# Substitutions in a minibinder against a Christensenella cupin protein

The binder covered a patch of loops and neighboring strands on the cupin type-2 domain-containing protein from Christensenella hongkongensis. Two helices of the 75-residue minibinder lay across this surface.

Target sequence: MQYGIPIPVSSVKADEFGDAQLYACGETDQLSFGVLELPVGKTAGYDAGHKNADEIFYVISGEAVLTYPTTEETVHLKTDDFTLVHRDIPHIVSNPGDGALKFLYATCATRD

Starting binder: SELEALIEKVVKEVVEEGLKDSDDPEAYEYFLEHALLAARVVVKVEGLKTADEMREQFKKQFPSVLKDYKRRKAQ

Predicted complex (target, then binder):
């Protein structure tokens, strides 16, 4: 990975993550980030949570529903919304909207 | 309930098939716990009703649970 240059998301090879296409854009020893694309009516991959990292989600376009399966709590995010996901909490994102969902994810290691 | 029993049955089938070549006994317990959490959400959100619908969708969750298990084992 190179620092300090513009890199388009389209240059990143997508991986499958549930029904989402996951573009893992960068990773260091302290952070990981990328972009997910999820079709209407589909569910992204399950995430058991990051033991020592908090996570931010930011909706670039579309709508997302973030579900915490252990409490069944849900959070609805529209375009330009963000939220924090506390470390070590299972979560899963779905797209019950009427258009494609595109969102940024980023995790950052906690201070030990 | 009948729905919960069906979910548990299909999850067990998917986990057993996905781990048939594994010699790691801890993987089964981990997968069963987390696959069940994922399955309940997917069934509710996507309105899945039959074993065939569930099997199709639960298999899509298996790689993400496996990736998480491998990350946890490496820590």
């Amino acid at each position: 990975m190179q620092y300090g240059i513009p890199i388009p998301v389209s240059s990143v090879k997508a991986d499958e993550f549930g029904d989402a296409q996951l573009y893992a854009c960068g990773e260091t020893d302290q952070l990981s980030f990328g972009v997910l694309e999820l079709p209407v009516g589909k569910t992204a991959g399950y995430d058991a949570g990051h033991k020592n990292a908090d996570e931010i989600f930011y909706v670039i376009s579309g709508e997302a529903v973030l579900t915490y399966p252990t409490t069944e709590e849900t959070v609805h995010l529209k375009t330009d919304d963000f939220t924090l996901v506390h470390r070590d909490i299972p979560h899963i994102v779905s797209n019950p909207g009427d258009g494609a969902l595109k969102f940024l994810y980023a995790t950052c290691a906690t201070r030990d | 309930s009948e729905l919960e029993a069906l979910i548990e049955k299909v999850v067990k089938e998917v986990v057993e098939e996905g781990l048939k070549d594994s010699d790691d006994p801890e993987a089964y317990e981990y997968f069963l716990e987390h696959a069940l959490l994922a399955a309940r959400v997917v069934v509710k959100v996507e309105g899945l009703k039959t074993a065939d619908e569930m099997r199709e969708q639960f298999k899509k969750q298996f790689p993400s649970v496996l990736k998480d298990y491998k990350r946890r084992k490496a820590q």

Binder helices 2 and 3 met the target loop running from Thr43 to Ala48. Helix 2 also covered target Thr67, Pro69, Thr70, Ile92 and Ser94, while helix 3 reached target Phe17 and Asp19. All structures and binding effects here were computed rather than measured, and may be mistaken.

## 1. Histidine 34 to glycine

Our model suggested that changing histidine 34 to glycine greatly hindered recognition of the target. On helix 2, the histidine had rested against target Tyr46 and hydrogen bonded to it, whereas glycine hardly reached it. Binder Val65 gained contact with that tyrosine, but binder Val41 lost target Pro69. Both the missing ring and glycine's flexibility may have contributed.

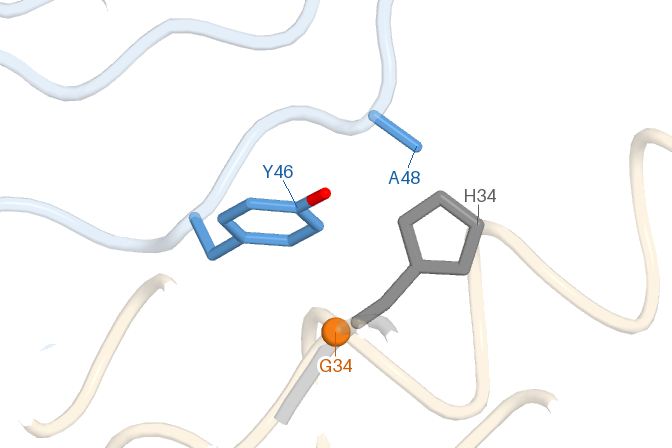
Binder histidine 34 to glycine beside target Tyr46 and Ala48, with the old side chain in gray, the new in orange and target residues in blue. Throughout, dashed lines are the polar contacts of just the one model drawn; some don't hold up in repeat predictions, and the text doesn't count them.

## 2. Valine 41 to tyrosine

Valine 41 to tyrosine was assessed, and the verdict was a large predicted loss. The valine, on helix 2, had nestled among target Thr67, Pro69 and Ile92. The variant could not be placed reliably on the target, perhaps because the ring was too large for that space.

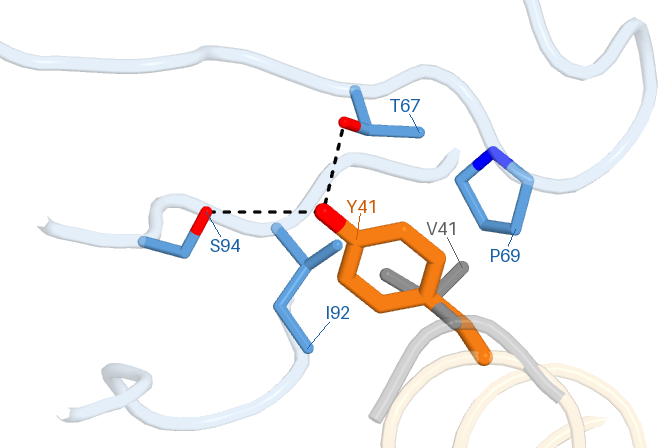
Binder valine 41 to tyrosine, with target Thr67, Pro69, Ile92 and Ser94.

## 3. Valine 41 to alanine

Changing valine 41 to alanine was expected to lower binding sharply. Alanine only grazed target Thr67, Pro69 and Ile92, suggesting that valine's branches were needed to fill the space between them. Farther away, binder Ser64 lost contact with target Gly45, and binder Arg71 lost its salt bridge to target Asp47.

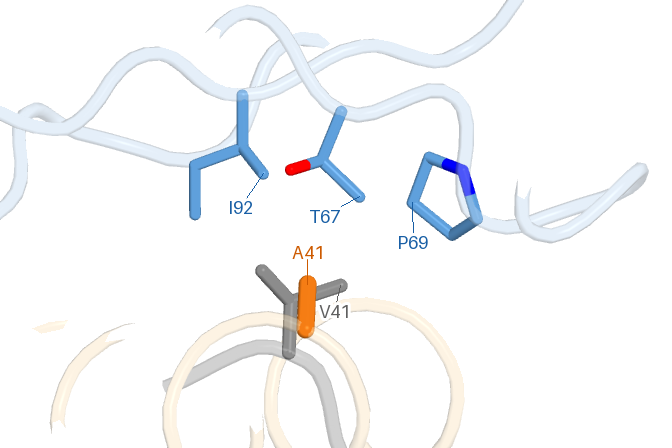
Binder valine 41 to alanine, with target Thr67, Pro69 and Ile92.

## 4. Leucine 37 to lysine

For the binder carrying leucine 37 to lysine, predicted association was disfavored relative to the best design so far. From helix 2, leucine had spanned target Tyr46, Pro69 and Thr70. Lysine kept only the tyrosine contact, and its flexible, charged chain probably made a poorer cover for this largely nonpolar patch.

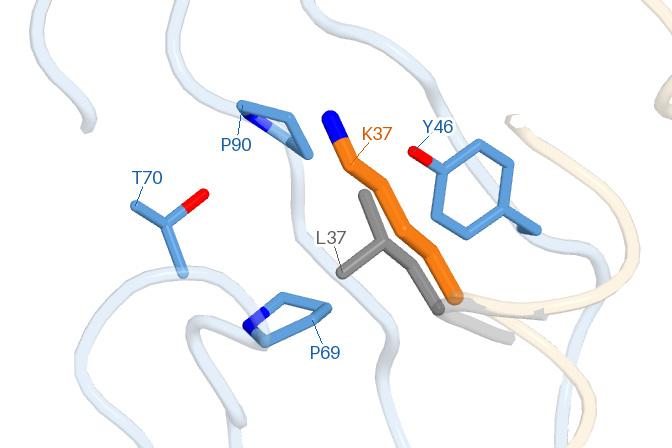
Binder leucine 37 to lysine, with target Tyr46, Pro69, Thr70 and Pro90.

## 5. Glutamine 57 to tyrosine

Our model suggested that glutamine 57 to tyrosine hindered recognition. The glutamine, on helix 3, had only brushed target Asp19. Tyrosine made a hydrogen bond to the backbone of target Thr43, but binder Ser64 lost its bond to the backbone of target Tyr46. Binder Leu37 and Lys60 also lost their packing against target Tyr46 and Asp19, respectively. The new bond apparently did not repay these disruptions.

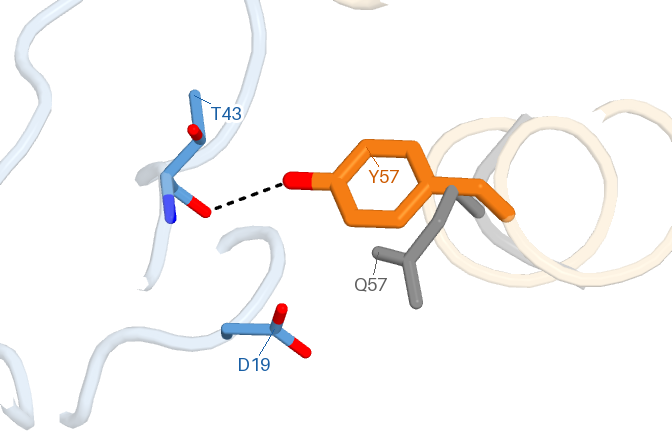
Binder glutamine 57 to tyrosine, with target Asp19 and Thr43.

## 6. Leucine 37 to phenylalanine

The computed verdict on leucine 37 to phenylalanine was a loss. Like leucine, the ring lay against target Tyr46, Pro69 and Thr70, and binder Val65 gained contact with the same tyrosine. These contacts did not explain the decline.

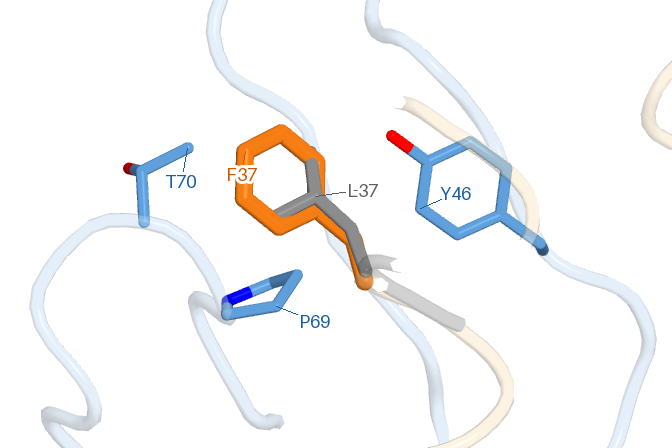
Binder leucine 37 to phenylalanine, with target Tyr46, Pro69 and Thr70.

## 7. Valine 41 to glycine

Changing valine 41 to glycine was predicted to lower binding greatly. This removed the side chain that had sat among target Thr67, Pro69 and Ile92, and no dependable bound arrangement emerged. Together with the alanine and tyrosine variants, it suggested a site with narrow size requirements.

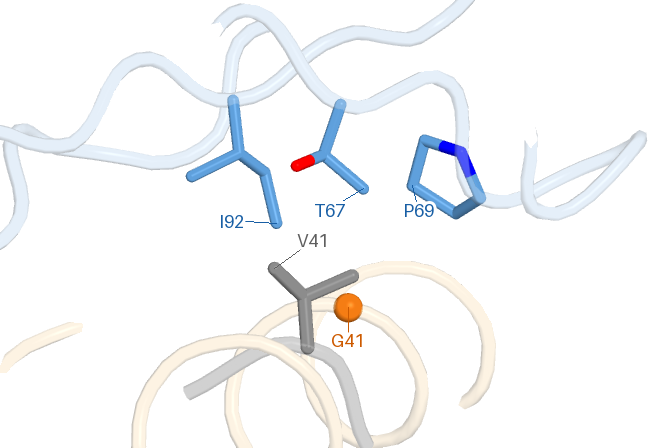
Binder valine 41 to glycine, with target Thr67, Pro69 and Ile92.

## 8. Leucine 37 to isoleucine

With leucine 37 changed to isoleucine, modelled association was less favorable than for the best design so far. Isoleucine retained target Tyr46 and Pro69 but lost Thr70. Since the two side chains are isomers and similarly hydrophobic, the placement of the branch probably mattered.

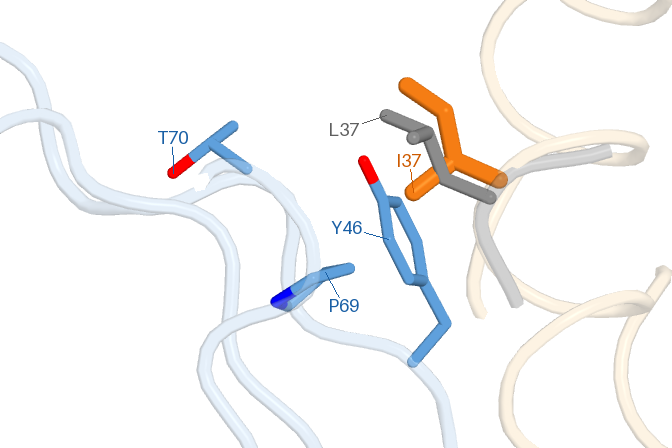
Binder leucine 37 to isoleucine, with target Tyr46, Pro69 and Thr70.

## 9. Glutamine 61 to methionine

Our model indicated that glutamine 61 to methionine impaired recognition. From helix 3, glutamine had touched target Gly45 and hydrogen bonded to the backbone of Ala44 and Tyr46. Methionine contacted target Gly45, Tyr46 and Ile92 without those bonds. Binder Val65 gained target Tyr46, while binder Leu37 and Ser64 lost some packing. An amide, able to both donate and accept hydrogen bonds, seemed better suited to this exposed backbone.

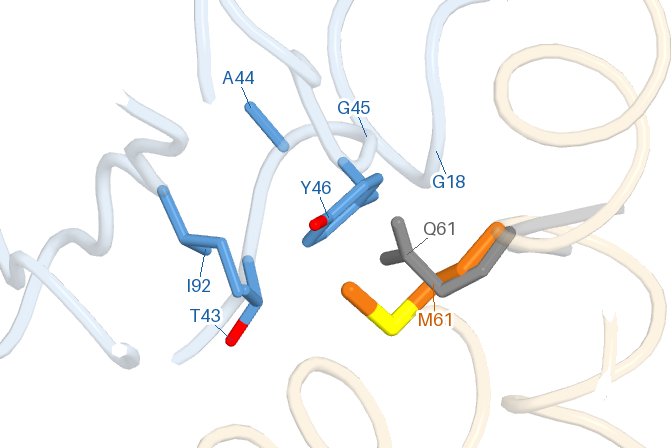
Binder glutamine 61 to methionine, with target Ala44, Gly45, Tyr46 and Ile92.

## 10. Glutamine 75 to arginine

Glutamine 75 to arginine was evaluated as a predicted loss. At the binder's C-terminus, glutamine had made only glancing contact with target Lys51, and arginine found no lasting partner. Repulsion from that lysine was possible, but the contacts gave no clear explanation.

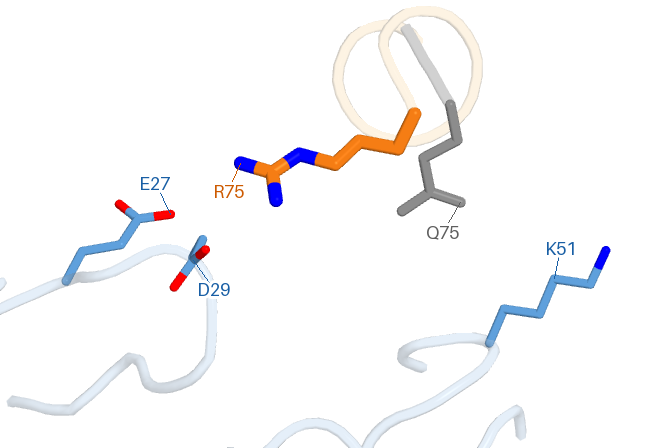
Binder glutamine 75 to arginine, with target Glu27, Asp29 and Lys51.

## 11. Glutamate 46 to leucine

Changing glutamate 46 to leucine was expected to weaken binding severely. Although near the like-charged target Asp19, this helix 2 glutamate had hydrogen bonded to both the backbone and side chain of target Thr43. Leucine merely skimmed target Gly41, Lys42 and Thr43. Binder Leu37 and Ser64 also lost some packing. Losing the hydrogen bonds probably outweighed any relief from repulsion, here or between binder Asp68 and target Asp47, which were no longer close.

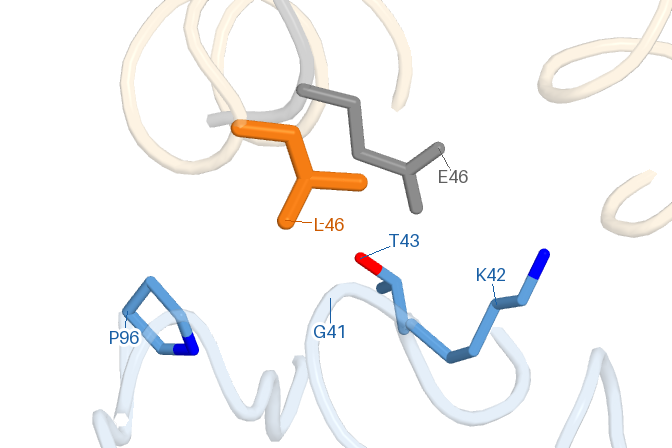
Binder glutamate 46 to leucine, with target Gly41, Lys42 and Thr43.

## 12. Valine 45 to alanine

For the binder carrying valine 45 to alanine, predicted association was favored over the best design so far, until then the starting sequence. The helix 2 valine had pressed against target Ser94, whereas alanine only lightly met Thr43 and Ser94. Binder Glu46 gained contact with target Lys42, so the smaller residue may have let the helix settle against the loop. The substitution was carried forward.

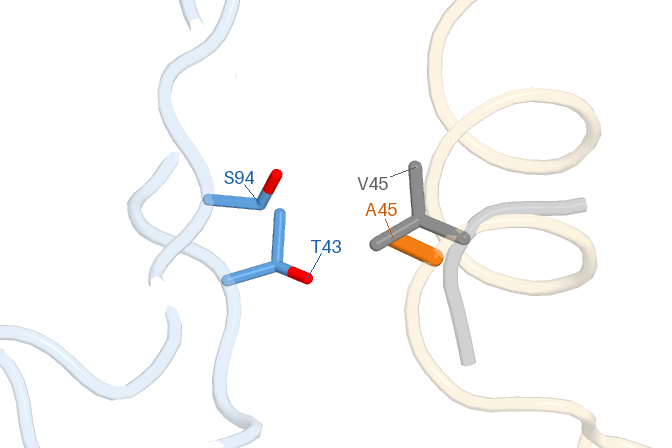
Binder valine 45 to alanine, with target Thr43 and Ser94.

## 13. Lysine 60 to alanine

Our model suggested that lysine 60 to alanine hindered recognition by the Ala45 binder. On helix 3, lysine had lain against target Asp19 and formed a salt bridge with it. Alanine scarcely reached target Gly18 and Asp19, making the lost charge pair a likely cause.

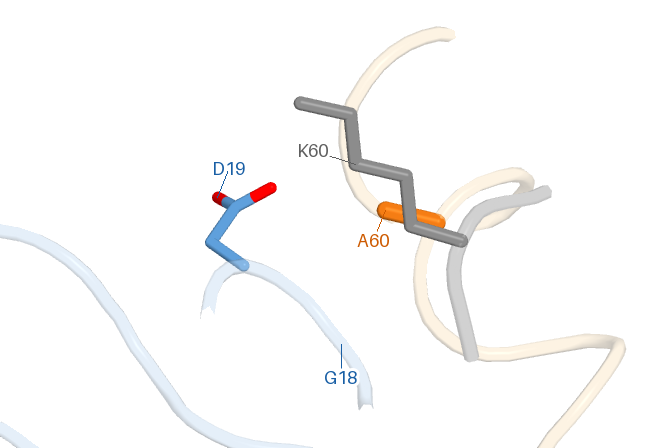
Binder lysine 60 to alanine, with target Gly18 and Asp19.

## 14. Phenylalanine 31 to serine

The computed verdict on phenylalanine 31 to serine was a gain. Neither residue at this helix 2 position touched the target consistently, so the contacts did not explain the improvement. An effect within the binder itself was possible. Ser31 joined Ala45 in the best design so far.

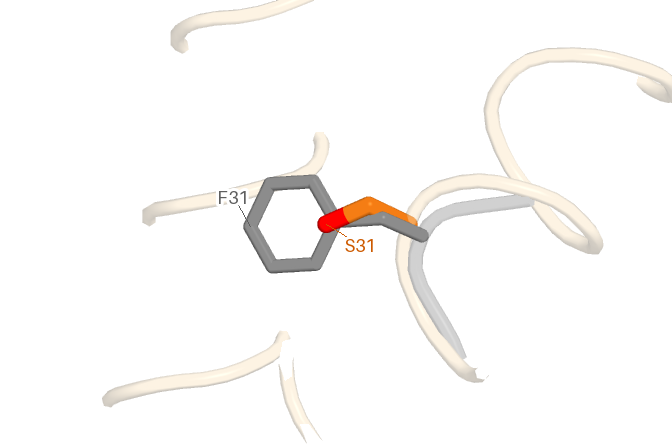
Binder phenylalanine 31 to serine, with no target residue near enough to show.

## 15. Leucine 37 to glutamate

Changing leucine 37 to glutamate was predicted to lower binding sharply. In the best design so far, leucine rested on target Pro69. Glutamate kept that contact and added a hydrogen bond to target Tyr46, while binder Arg72 lost one to the backbone of target Gly49. Drawing a carboxylate out of water onto this patch probably cost more than the new bond returned.

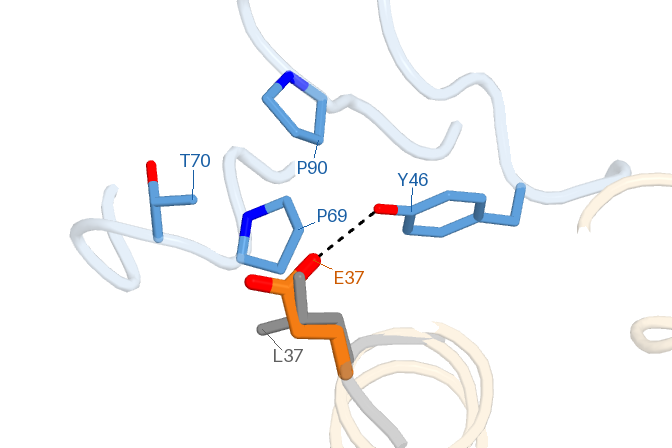
Binder leucine 37 to glutamate, with target Tyr46, Pro69, Thr70 and Pro90.

## 16. Alanine 38 to isoleucine

With alanine 38 changed to isoleucine, modelled association was strongly disfavored relative to the best design so far. The helix 2 alanine had sat against target Tyr46, and isoleucine reached target Ile92 as well. However, binder Val42 lost target Thr43 and binder Ser64 lost target Phe17, suggesting that the added bulk wedged the surfaces apart.

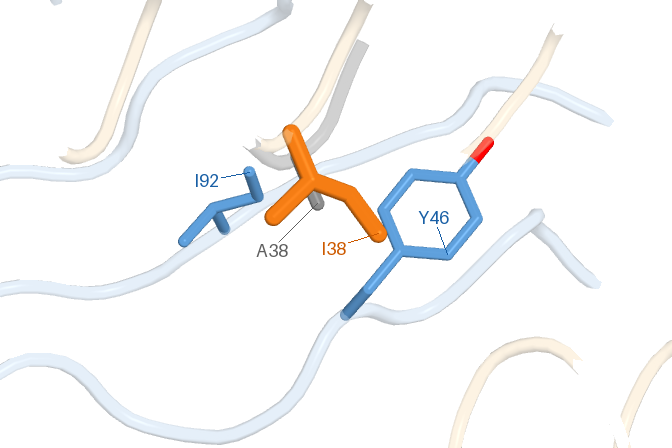
Binder alanine 38 to isoleucine, with target Tyr46 and Ile92.

## 17. Tyrosine 30 to tryptophan

Our model suggested that tyrosine 30 to tryptophan enhanced recognition. On helix 2, tyrosine had hardly met target Ala48, whereas tryptophan lay against it. Binder Arg71 also regained a salt bridge to target Asp47. The larger ring probably closed a gap beside the loop, and it was kept along with binder Ser31 and Ala45.

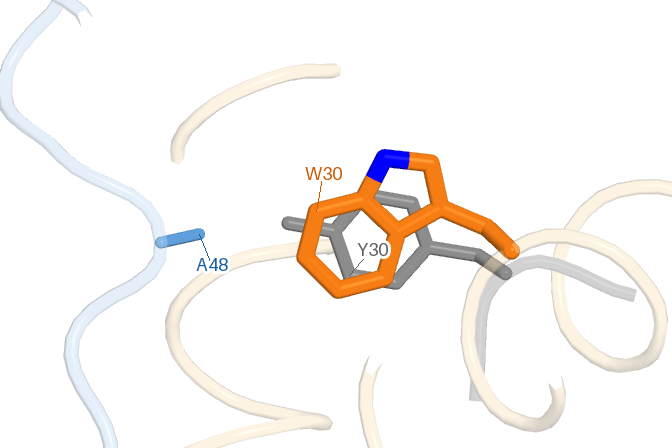
Binder tyrosine 30 to tryptophan, with target Ala48.

## 18. Arginine 71 to methionine

Arginine 71 to methionine was assessed, and the predicted effect was about neutral. The helix 3 arginine had formed a salt bridge with target Asp47 and a hydrogen bond to the backbone of target Gly49. Methionine held no persistent contact, so those interactions apparently added little overall, perhaps because water competed for them. The best design so far kept arginine.

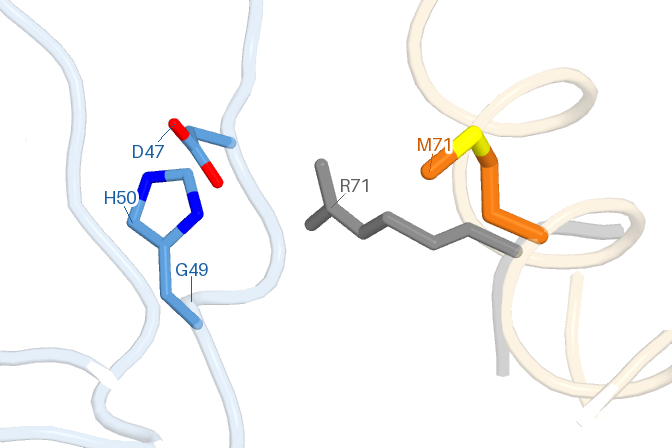
Binder arginine 71 to methionine, with target Asp47, Gly49 and His50.

## 19. Alanine 38 to arginine

Changing alanine 38 to arginine was expected to lower binding greatly. Arginine kept the contact with target Tyr46, reached Ile92 and hydrogen bonded to the backbone of Ala44. Binder Gln61 lost its own bond to that backbone and traded target Gly45 for Gly18, while binder Leu37 lost target Tyr46. As with isoleucine, a larger residue seemed to gain contacts at its neighbors' expense.

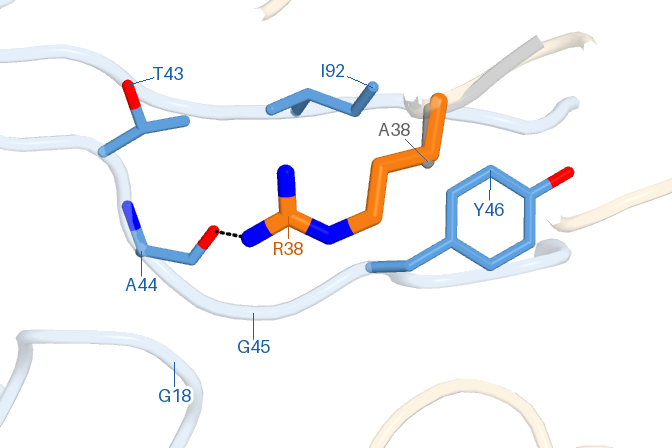
Binder alanine 38 to arginine, with target Gly18, Ala44, Gly45, Tyr46 and Ile92.

## The resulting design and the target's preferences

The best design overall combined valine 45 to alanine, phenylalanine 31 to serine and tyrosine 30 to tryptophan. It was predicted to bind far better than the start, and its interface was modelled with confidence.

Final binder: SELEALIEKVVKEVVEEGLKDSDDPEAYEWSLEHALLAARVVVKAEGLKTADEMREQFKKQFPSVLKDYKRRKAQ

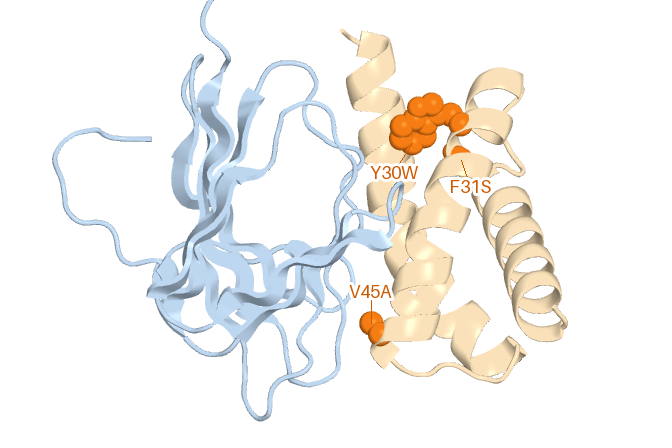
The whole final complex, with the target in pale blue, the binder in pale orange and the substituted binder side chains Trp30, Ser31 and Ala45 as orange spheres.

The predictions favored a closely fitted core on binder helix 2. This meant a hydrogen-bonding histidine at 34 and a small alanine at 38 against target Tyr46, leucine at 37 over target Pro69, and a compact, branched valine at 41 among target Thr67, Pro69 and Ile92. Around that core they favored polar partners: binder Glu46 for target Thr43, binder Gln61 for the target loop's backbone, and positively charged binder Lys60 for target Asp19.

Predicted gains came from a larger aromatic residue at binder position 30 and smaller residues at 31 and 45, while the charge at 71 appeared dispensable. The predictions argued against bulk at binder position 38, resizing 41, charge or altered shape at 37, and removing the polar groups at 34, 46, 60 or 61. Tyrosine at 57 and arginine at 75 were also disfavored. Added contacts tended not to help predicted binding when they displaced existing ones.